Tuning a Minibinder for 5-Hydroxyisourate Hydrolase

We begin with a helical minibinder of 92 residues, rich in arginine and lysine, for which the model finds no settled position on the target. Here is its sequence: KRRRRRRRRRRRRGGSEEEEVIEFFIELLEDIPDDDGQAPQEQARELFQHIFNLLGATAKKLSKKKRRKIRRRRRLFKKGFEAALEIYNKRN

The target is 5-hydroxyisourate hydrolase from Alphaproteobacteria: MLKKLLASAAIASILTVAPAHAAEISTHVLNISQGKGGADVPVTLSKQASDGFWQTVTSTKTQSNGRAEDFGNPENLTPGVYLLSFDVAQYYAGKSDTFFPVITVVFNVTEQDGHYHVPVLLSAYGYSTYRGN

Computed backbone of the complex, before any changes:
């Protein structure tokens, strides 16, 4: 009798920890002037709250290849409107001027277990973004 | 899980620059969306054209010396893209 109740609780705990139930967000900064990833770009991920304000989920920096793959893998990213903010001024500090000190990309997350890759193609006088693979 | 390892402690050279551009475009090709119904090669060429245009827009405000550097970069990118597409197509 008692062992059945404990086993049920353990099974429920295991099921609630499954990582496949969270959306995955990743990005890639590509410095097209150099033909390389944009390394050490500060990136902040935020989610829009019901009152319309942005709430920070996490912050990281791009890796040496320009990717930020898991944003510290925040627990349970849910559907909603998300914002990526790229501190391009910090990235260029002491190297060159930039017309775009910050780049922001607003995008929808609609599937609880979806994959959302958001590359940014960066140059001094322009940028582009798209949904990647 | 096992990757081939290379020891690299060398100065940069023209060949190294070409390799970096090819790797850059392989990464771009791997980012192409699977679900838009367009052939992968057409999507890849659209992305390449986008990059090519951004390089051109960057050159617009530059000195003659810097414009020449960007023009050389655009040629290198074109060669590197075609090489990367060939490698990508052999894998897929």

Every structure and outcome we discuss is a model's prediction, plausible but never checked by measurement. Each step mutates the baseline, meaning the best binder so far.

1. Is the effect of D31W on predicted affinity positive, negative, or null? Negative. A small acid in the binder's second helix becomes a bulky aromatic residue. Neither version can be placed reliably on the target, so contacts cannot explain the loss, and we keep the starting design.

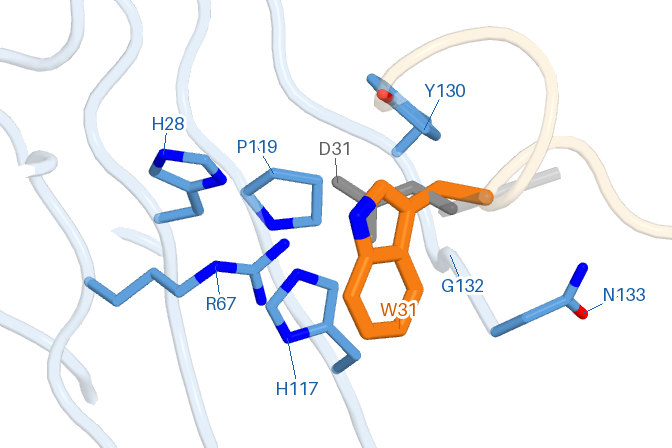
D31W near target H28, R67, H117 and P119, with the old side chain gray, the new one orange and target residues blue. The close-ups each come from a single predicted structure, whose polar contacts are dashed; the text follows the consensus of the predictions, so the two can differ.

2. Tell me, does H50F leave the binder holding the target better or worse than the baseline does? Worse, by prediction. Phenylalanine keeps a ring at this spot in the third helix but gives up histidine's ability to hydrogen-bond. There is still no dependable interface to inspect, and the histidine stays.

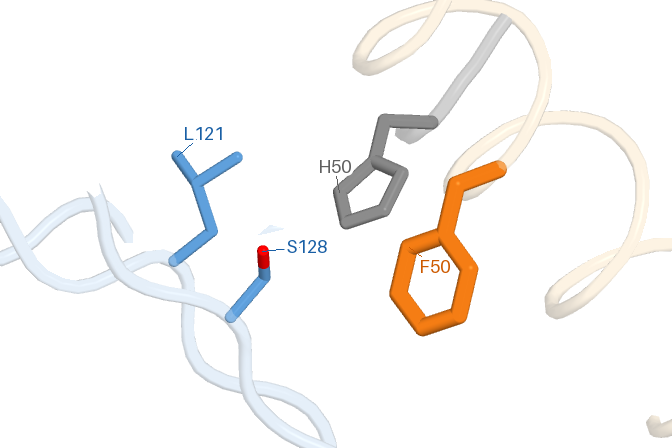
H50F with target L121 and S128.

3. Rank L54Y/K61M against the baseline: which binds more strongly? The baseline is expected to. In the third helix, a leucine grows into a tyrosine and a lysine becomes an uncharged methionine. The binder remains unsettled, and we cannot say which mutation does the harm.

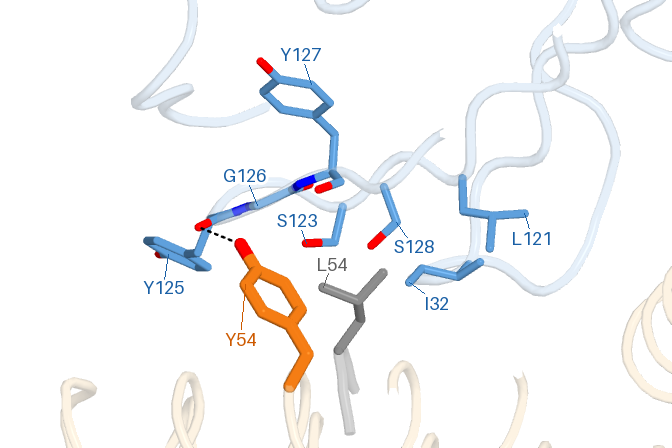
L54Y among target I32, L121, Y125 and Y127.

4. Compare T58E/K61H with the baseline: which binds more tightly? The variant, the model says. The binder now takes a definite position, with its third helix against two target loops. Its E58 hydrogen-bonds to target S33, and its H61 rests against target Y125. Glutamate's longer reach and a ring to meet the tyrosine could both help, but they arrive together, so neither gets sole credit. Both enter the baseline.

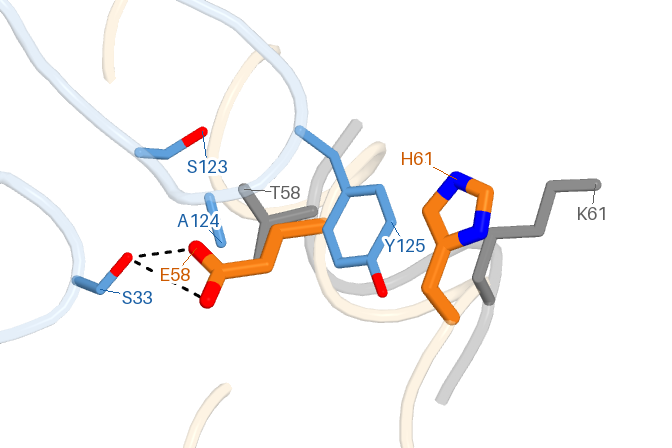
T58E/K61H with target S33, S123, A124 and Y125.

5. What is your estimate: does D31S/R73N improve, impair, or maintain binding? It is predicted to impair it. In the baseline, binder D31 hydrogen-bonds to target H28 and H117, lies against both and P119, forms a salt bridge with R67, and pairs its backbone with that of N133. Binder R73, in the fourth helix, hydrogen-bonds to the backbone of target S33. With shorter, neutral residues at both positions, the binder loses its defined placement, plausibly because this polar network fails. We discard the pair.

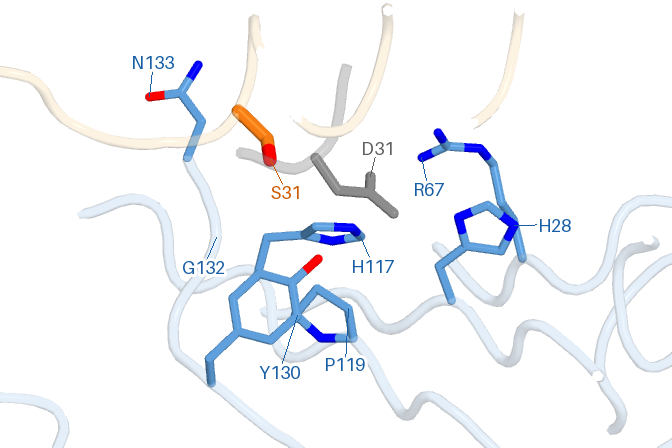
D31S with target H28, R67, H117 and N133.

6. Would E27Q/D31S bind any differently from the baseline? Yes, more weakly, as modelled. Binder E27, a helical turn from D31, leans on target H28 and also forms a salt bridge with target R67. The variant neutralizes both acids and no longer docks reliably. This suggests that the patch prefers negative charge, although we have not seen either mutation alone. The acids stay.

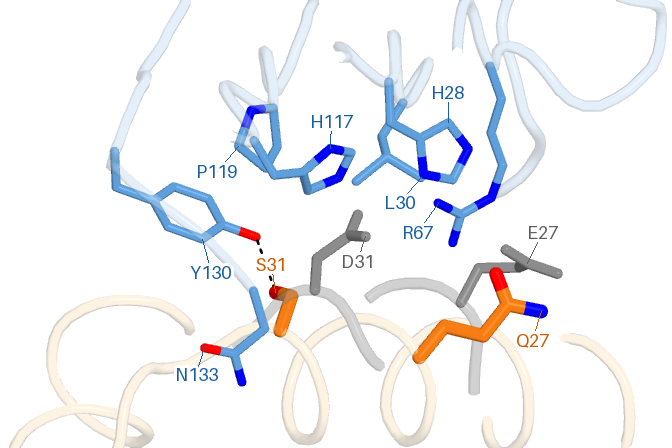
E27Q/D31S beside target H28, L30, R67 and H117.

7. Is the computed effect of F24Y/L55K on affinity positive, negative, or null? Negative, and by a wide margin. Binder F24, in the second helix, nestles against target L30, I32, G35 and K36, while binder L55 meets the same I32 from the third helix. The variant has no clear seat on the target. Bringing a hydroxyl and a charge into a largely greasy contact is probably costly, though we cannot apportion the blame. We keep neither.

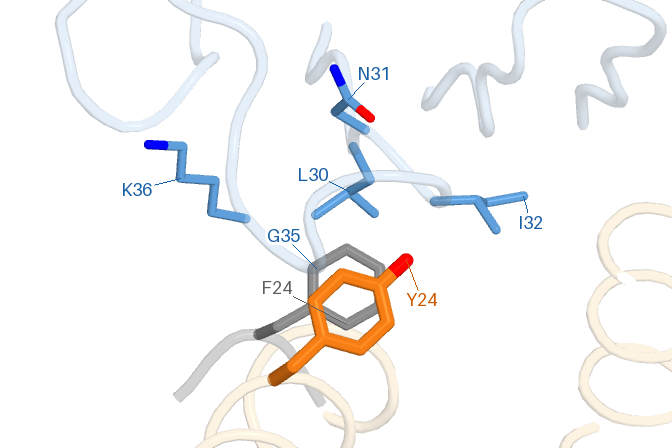
F24Y with target L30, I32, G35 and K36.

8. Does L54I leave binding better or worse than the baseline's? Better, according to the prediction. Leucine at this third-helix position contacts target I32 and G126; isoleucine keeps those and adds Y127. Elsewhere, binder L28 now meets target L121, and binder L55 meets target S33. Moving the side chain's branch nearer the backbone seems to let the surfaces fit more closely. We carry L54I forward.

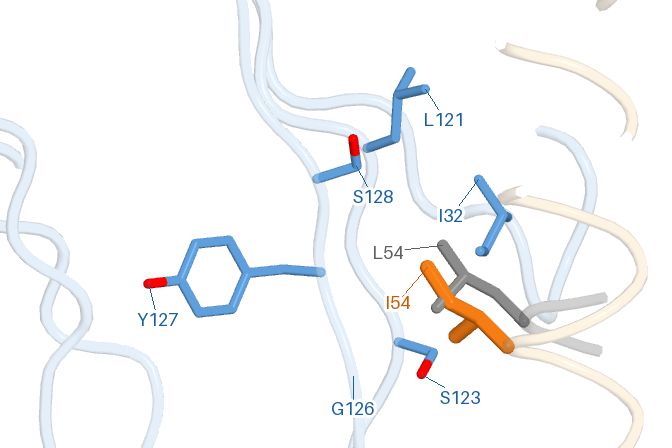
L54I with target I32, L121, G126 and Y127.

9. Rank I51G/E58D against the baseline: which holds the target more strongly? The baseline, in the model. Binder I51, in the third helix, presses against target I32 and L121, which glycine hardly reaches. The shorter acid at binder position 58 hydrogen-bonds to target S123 in place of S33 and leaves Y125. The whole binder shifts: its E20 picks up target K36 and G37, while its F24 trades target I32, G35 and K36 for H28. The new contacts apparently do not repay the lost packing, and the baseline stands.

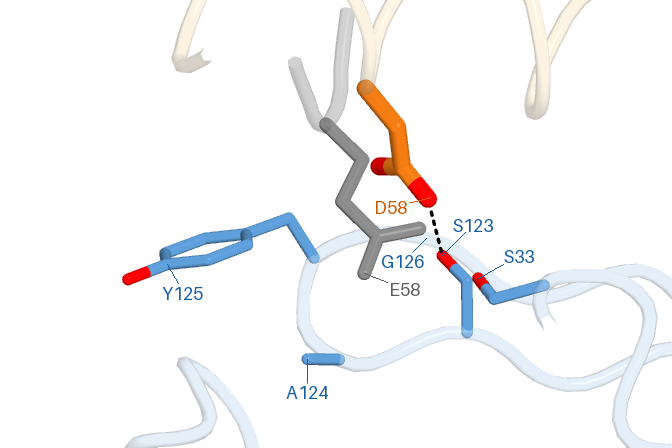
E58D with target S33, S123 and Y125.

10. Set E27I/L47Q beside the baseline: which binds more tightly? The baseline, by a large predicted margin. Isoleucine at binder position 27 cannot form the salt bridge and only grazes target H28, L30 and R67. Binder D31 also loses its packing with target H28 and its hydrogen bond to H117, though binder E30 gains a backbone hydrogen bond to target N133. In the third helix, glutamine 47 still touches target Y130 as leucine did. The disturbed acidic cluster is the more visible suspect, but a polar residue against the tyrosine may cost something too. Both mutations are dropped.

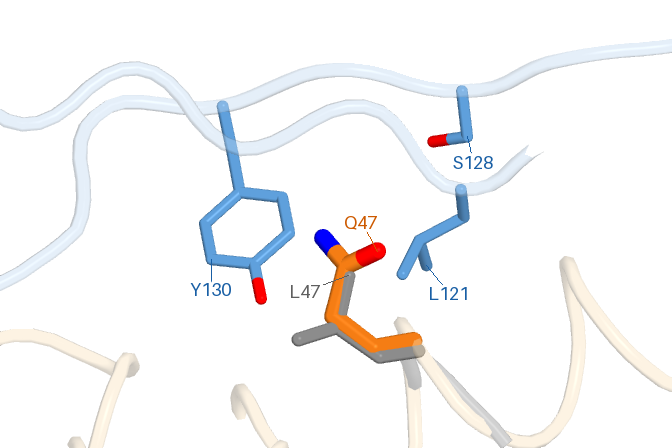
L47Q with target L121, S128 and Y130.

11. Would you expect P33D to improve, impair, or maintain binding? The prediction is that it improves it. In the loop after the binder's second helix, proline lies against target G132. Aspartate instead makes a backbone hydrogen bond to target N133, and so now does binder I32. Binder R73 gains packing against target S33, while the contacts of binder L28 with target L121 and binder L55 with target S33 lapse. Since the new bonds involve backbone, removing proline's constraint may matter more than adding charge. P33D joins the baseline.

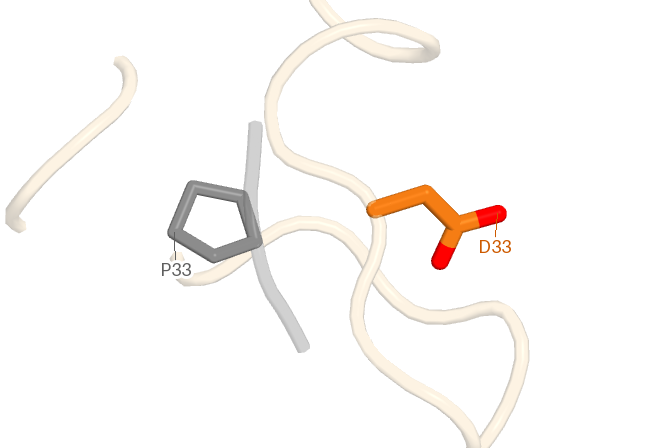
P33D, with the old binder overlaid on the new pose.

12. Would G15R/I54L bind any differently from the baseline? Yes, it is computed to bind more strongly. Binder position 15 lies in a loop and has no lasting contact with the target as glycine or as arginine. Leucine 54 touches target I32, G126 and Y127, just as isoleucine did. The contacts leave this gain unexplained, and a paired change does not show that leucine is the better residue. We adopt both.

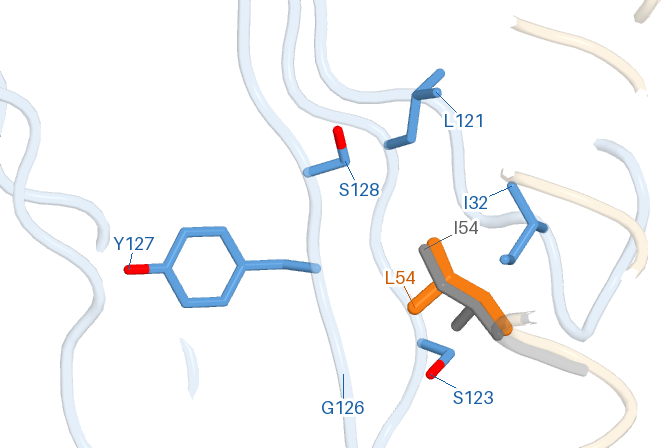
I54L among target I32, G126 and Y127.

13. Is the effect of L29I on modelled affinity positive, negative, or null? Strongly negative. Neither residue at this second-helix position keeps in touch with the target, yet binder E27 and E30 lose their salt bridges to target R67, and binder D31 stops packing against target H28. Isoleucine suits helices less well than leucine, so it may disturb the segment that presents these acids. The leucine stays.

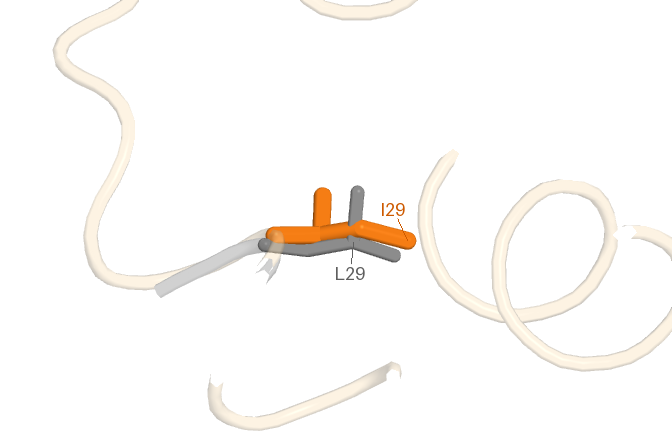
L29I in the binder.

14. Tell me, is binding better or worse with L54I/A57V than with the baseline? Better, the model predicts. Isoleucine 54 retains target I32, G126 and Y127. A turn along the third helix, valine 57 just brushes target Y125, where alanine made no steady contact. A little extra hydrophobic surface may help, as may the isoleucine, which was favored alone in step 8. We carry both forward.

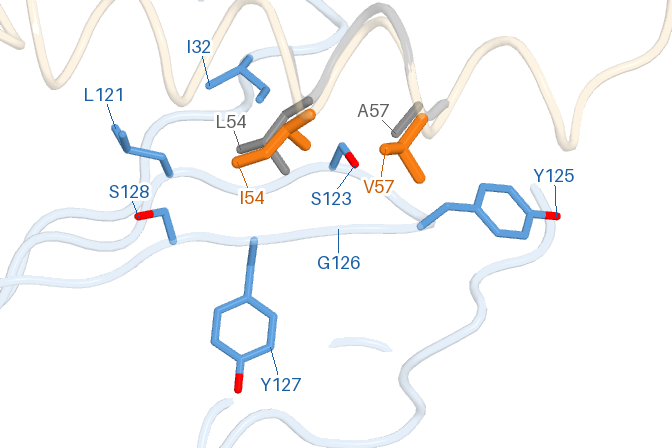
L54I/A57V with target I32, Y125, G126 and Y127.

15. Make an estimate: does D31L improve, impair, or maintain binding? It is expected to impair it severely. Leucine still lies against target H117 and P119, but aspartate's hydrogen bonds and salt bridge are gone. Binder E27 and E30 also let go of target R67, and E27 leaves target H28. Binder L55 regains target S33, evidently small compensation. Roughly matching aspartate's shape seems insufficient without its polar chemistry, so we keep D31.

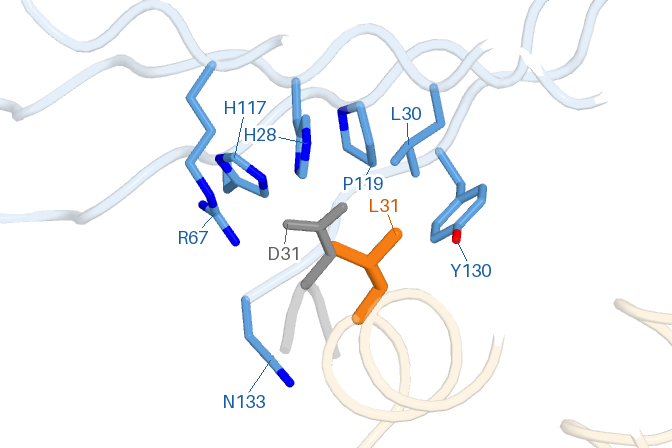
D31L with target H28, R67, H117 and P119.

16. Compare E20D/S63G with the baseline: which binds more tightly? The baseline is predicted to. Either acid at position 20, in the binder's second helix, only skims target G35, and binder loop position 63 has no persistent target contact either way. The contacts offer no explanation, though a less stable helix or a looser loop is conceivable. Neither mutation is kept.

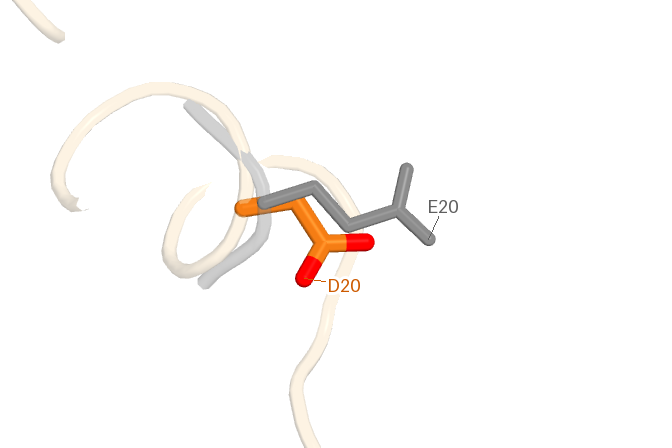
E20D in the binder.

The best design is therefore the one from step 14. It carries G15R/P33D/L54I/A57V/T58E/K61H, has a confidently modelled interface, and is predicted to bind far better than the start. Its sequence is: KRRRRRRRRRRRRGRSEEEEVIEFFIELLEDIDDDDGQAPQEQARELFQHIFNILGVEAKHLSKKKRRKIRRRRRLFKKGFEAALEIYNKRN

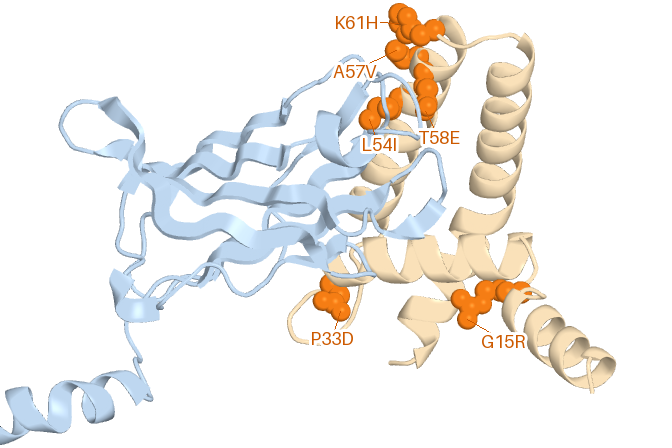
The final complex, with the target pale blue, the binder pale orange and side chains that differ from the start as orange spheres.

So what does this target want? The predictions favor acids at binder positions 27, 30 and 31 facing target R67, with aspartate at 31 also bonding to target H28 and H117. Beside them they favor a hydrophobic face, binder F24, L28, I51, I54 and L55, covering target L30, I32, L121 and Y127. Leucine also serves at 54. Binder L47 and H50 extend the interface to target Y130 and S128, respectively.

At the edges, the model prefers binder E58 and H61 together, reaching target S33 and Y125, and a loop at binder position 33 whose backbone is free to bond with target N133. It disfavors variants that neutralize the acids, bring polar groups into the hydrophobic face, or hollow that face out with glycine. It also favors keeping leucine at binder position 29, where even a conservative mutation with no target contact can unsettle the neighbors that carry the interface.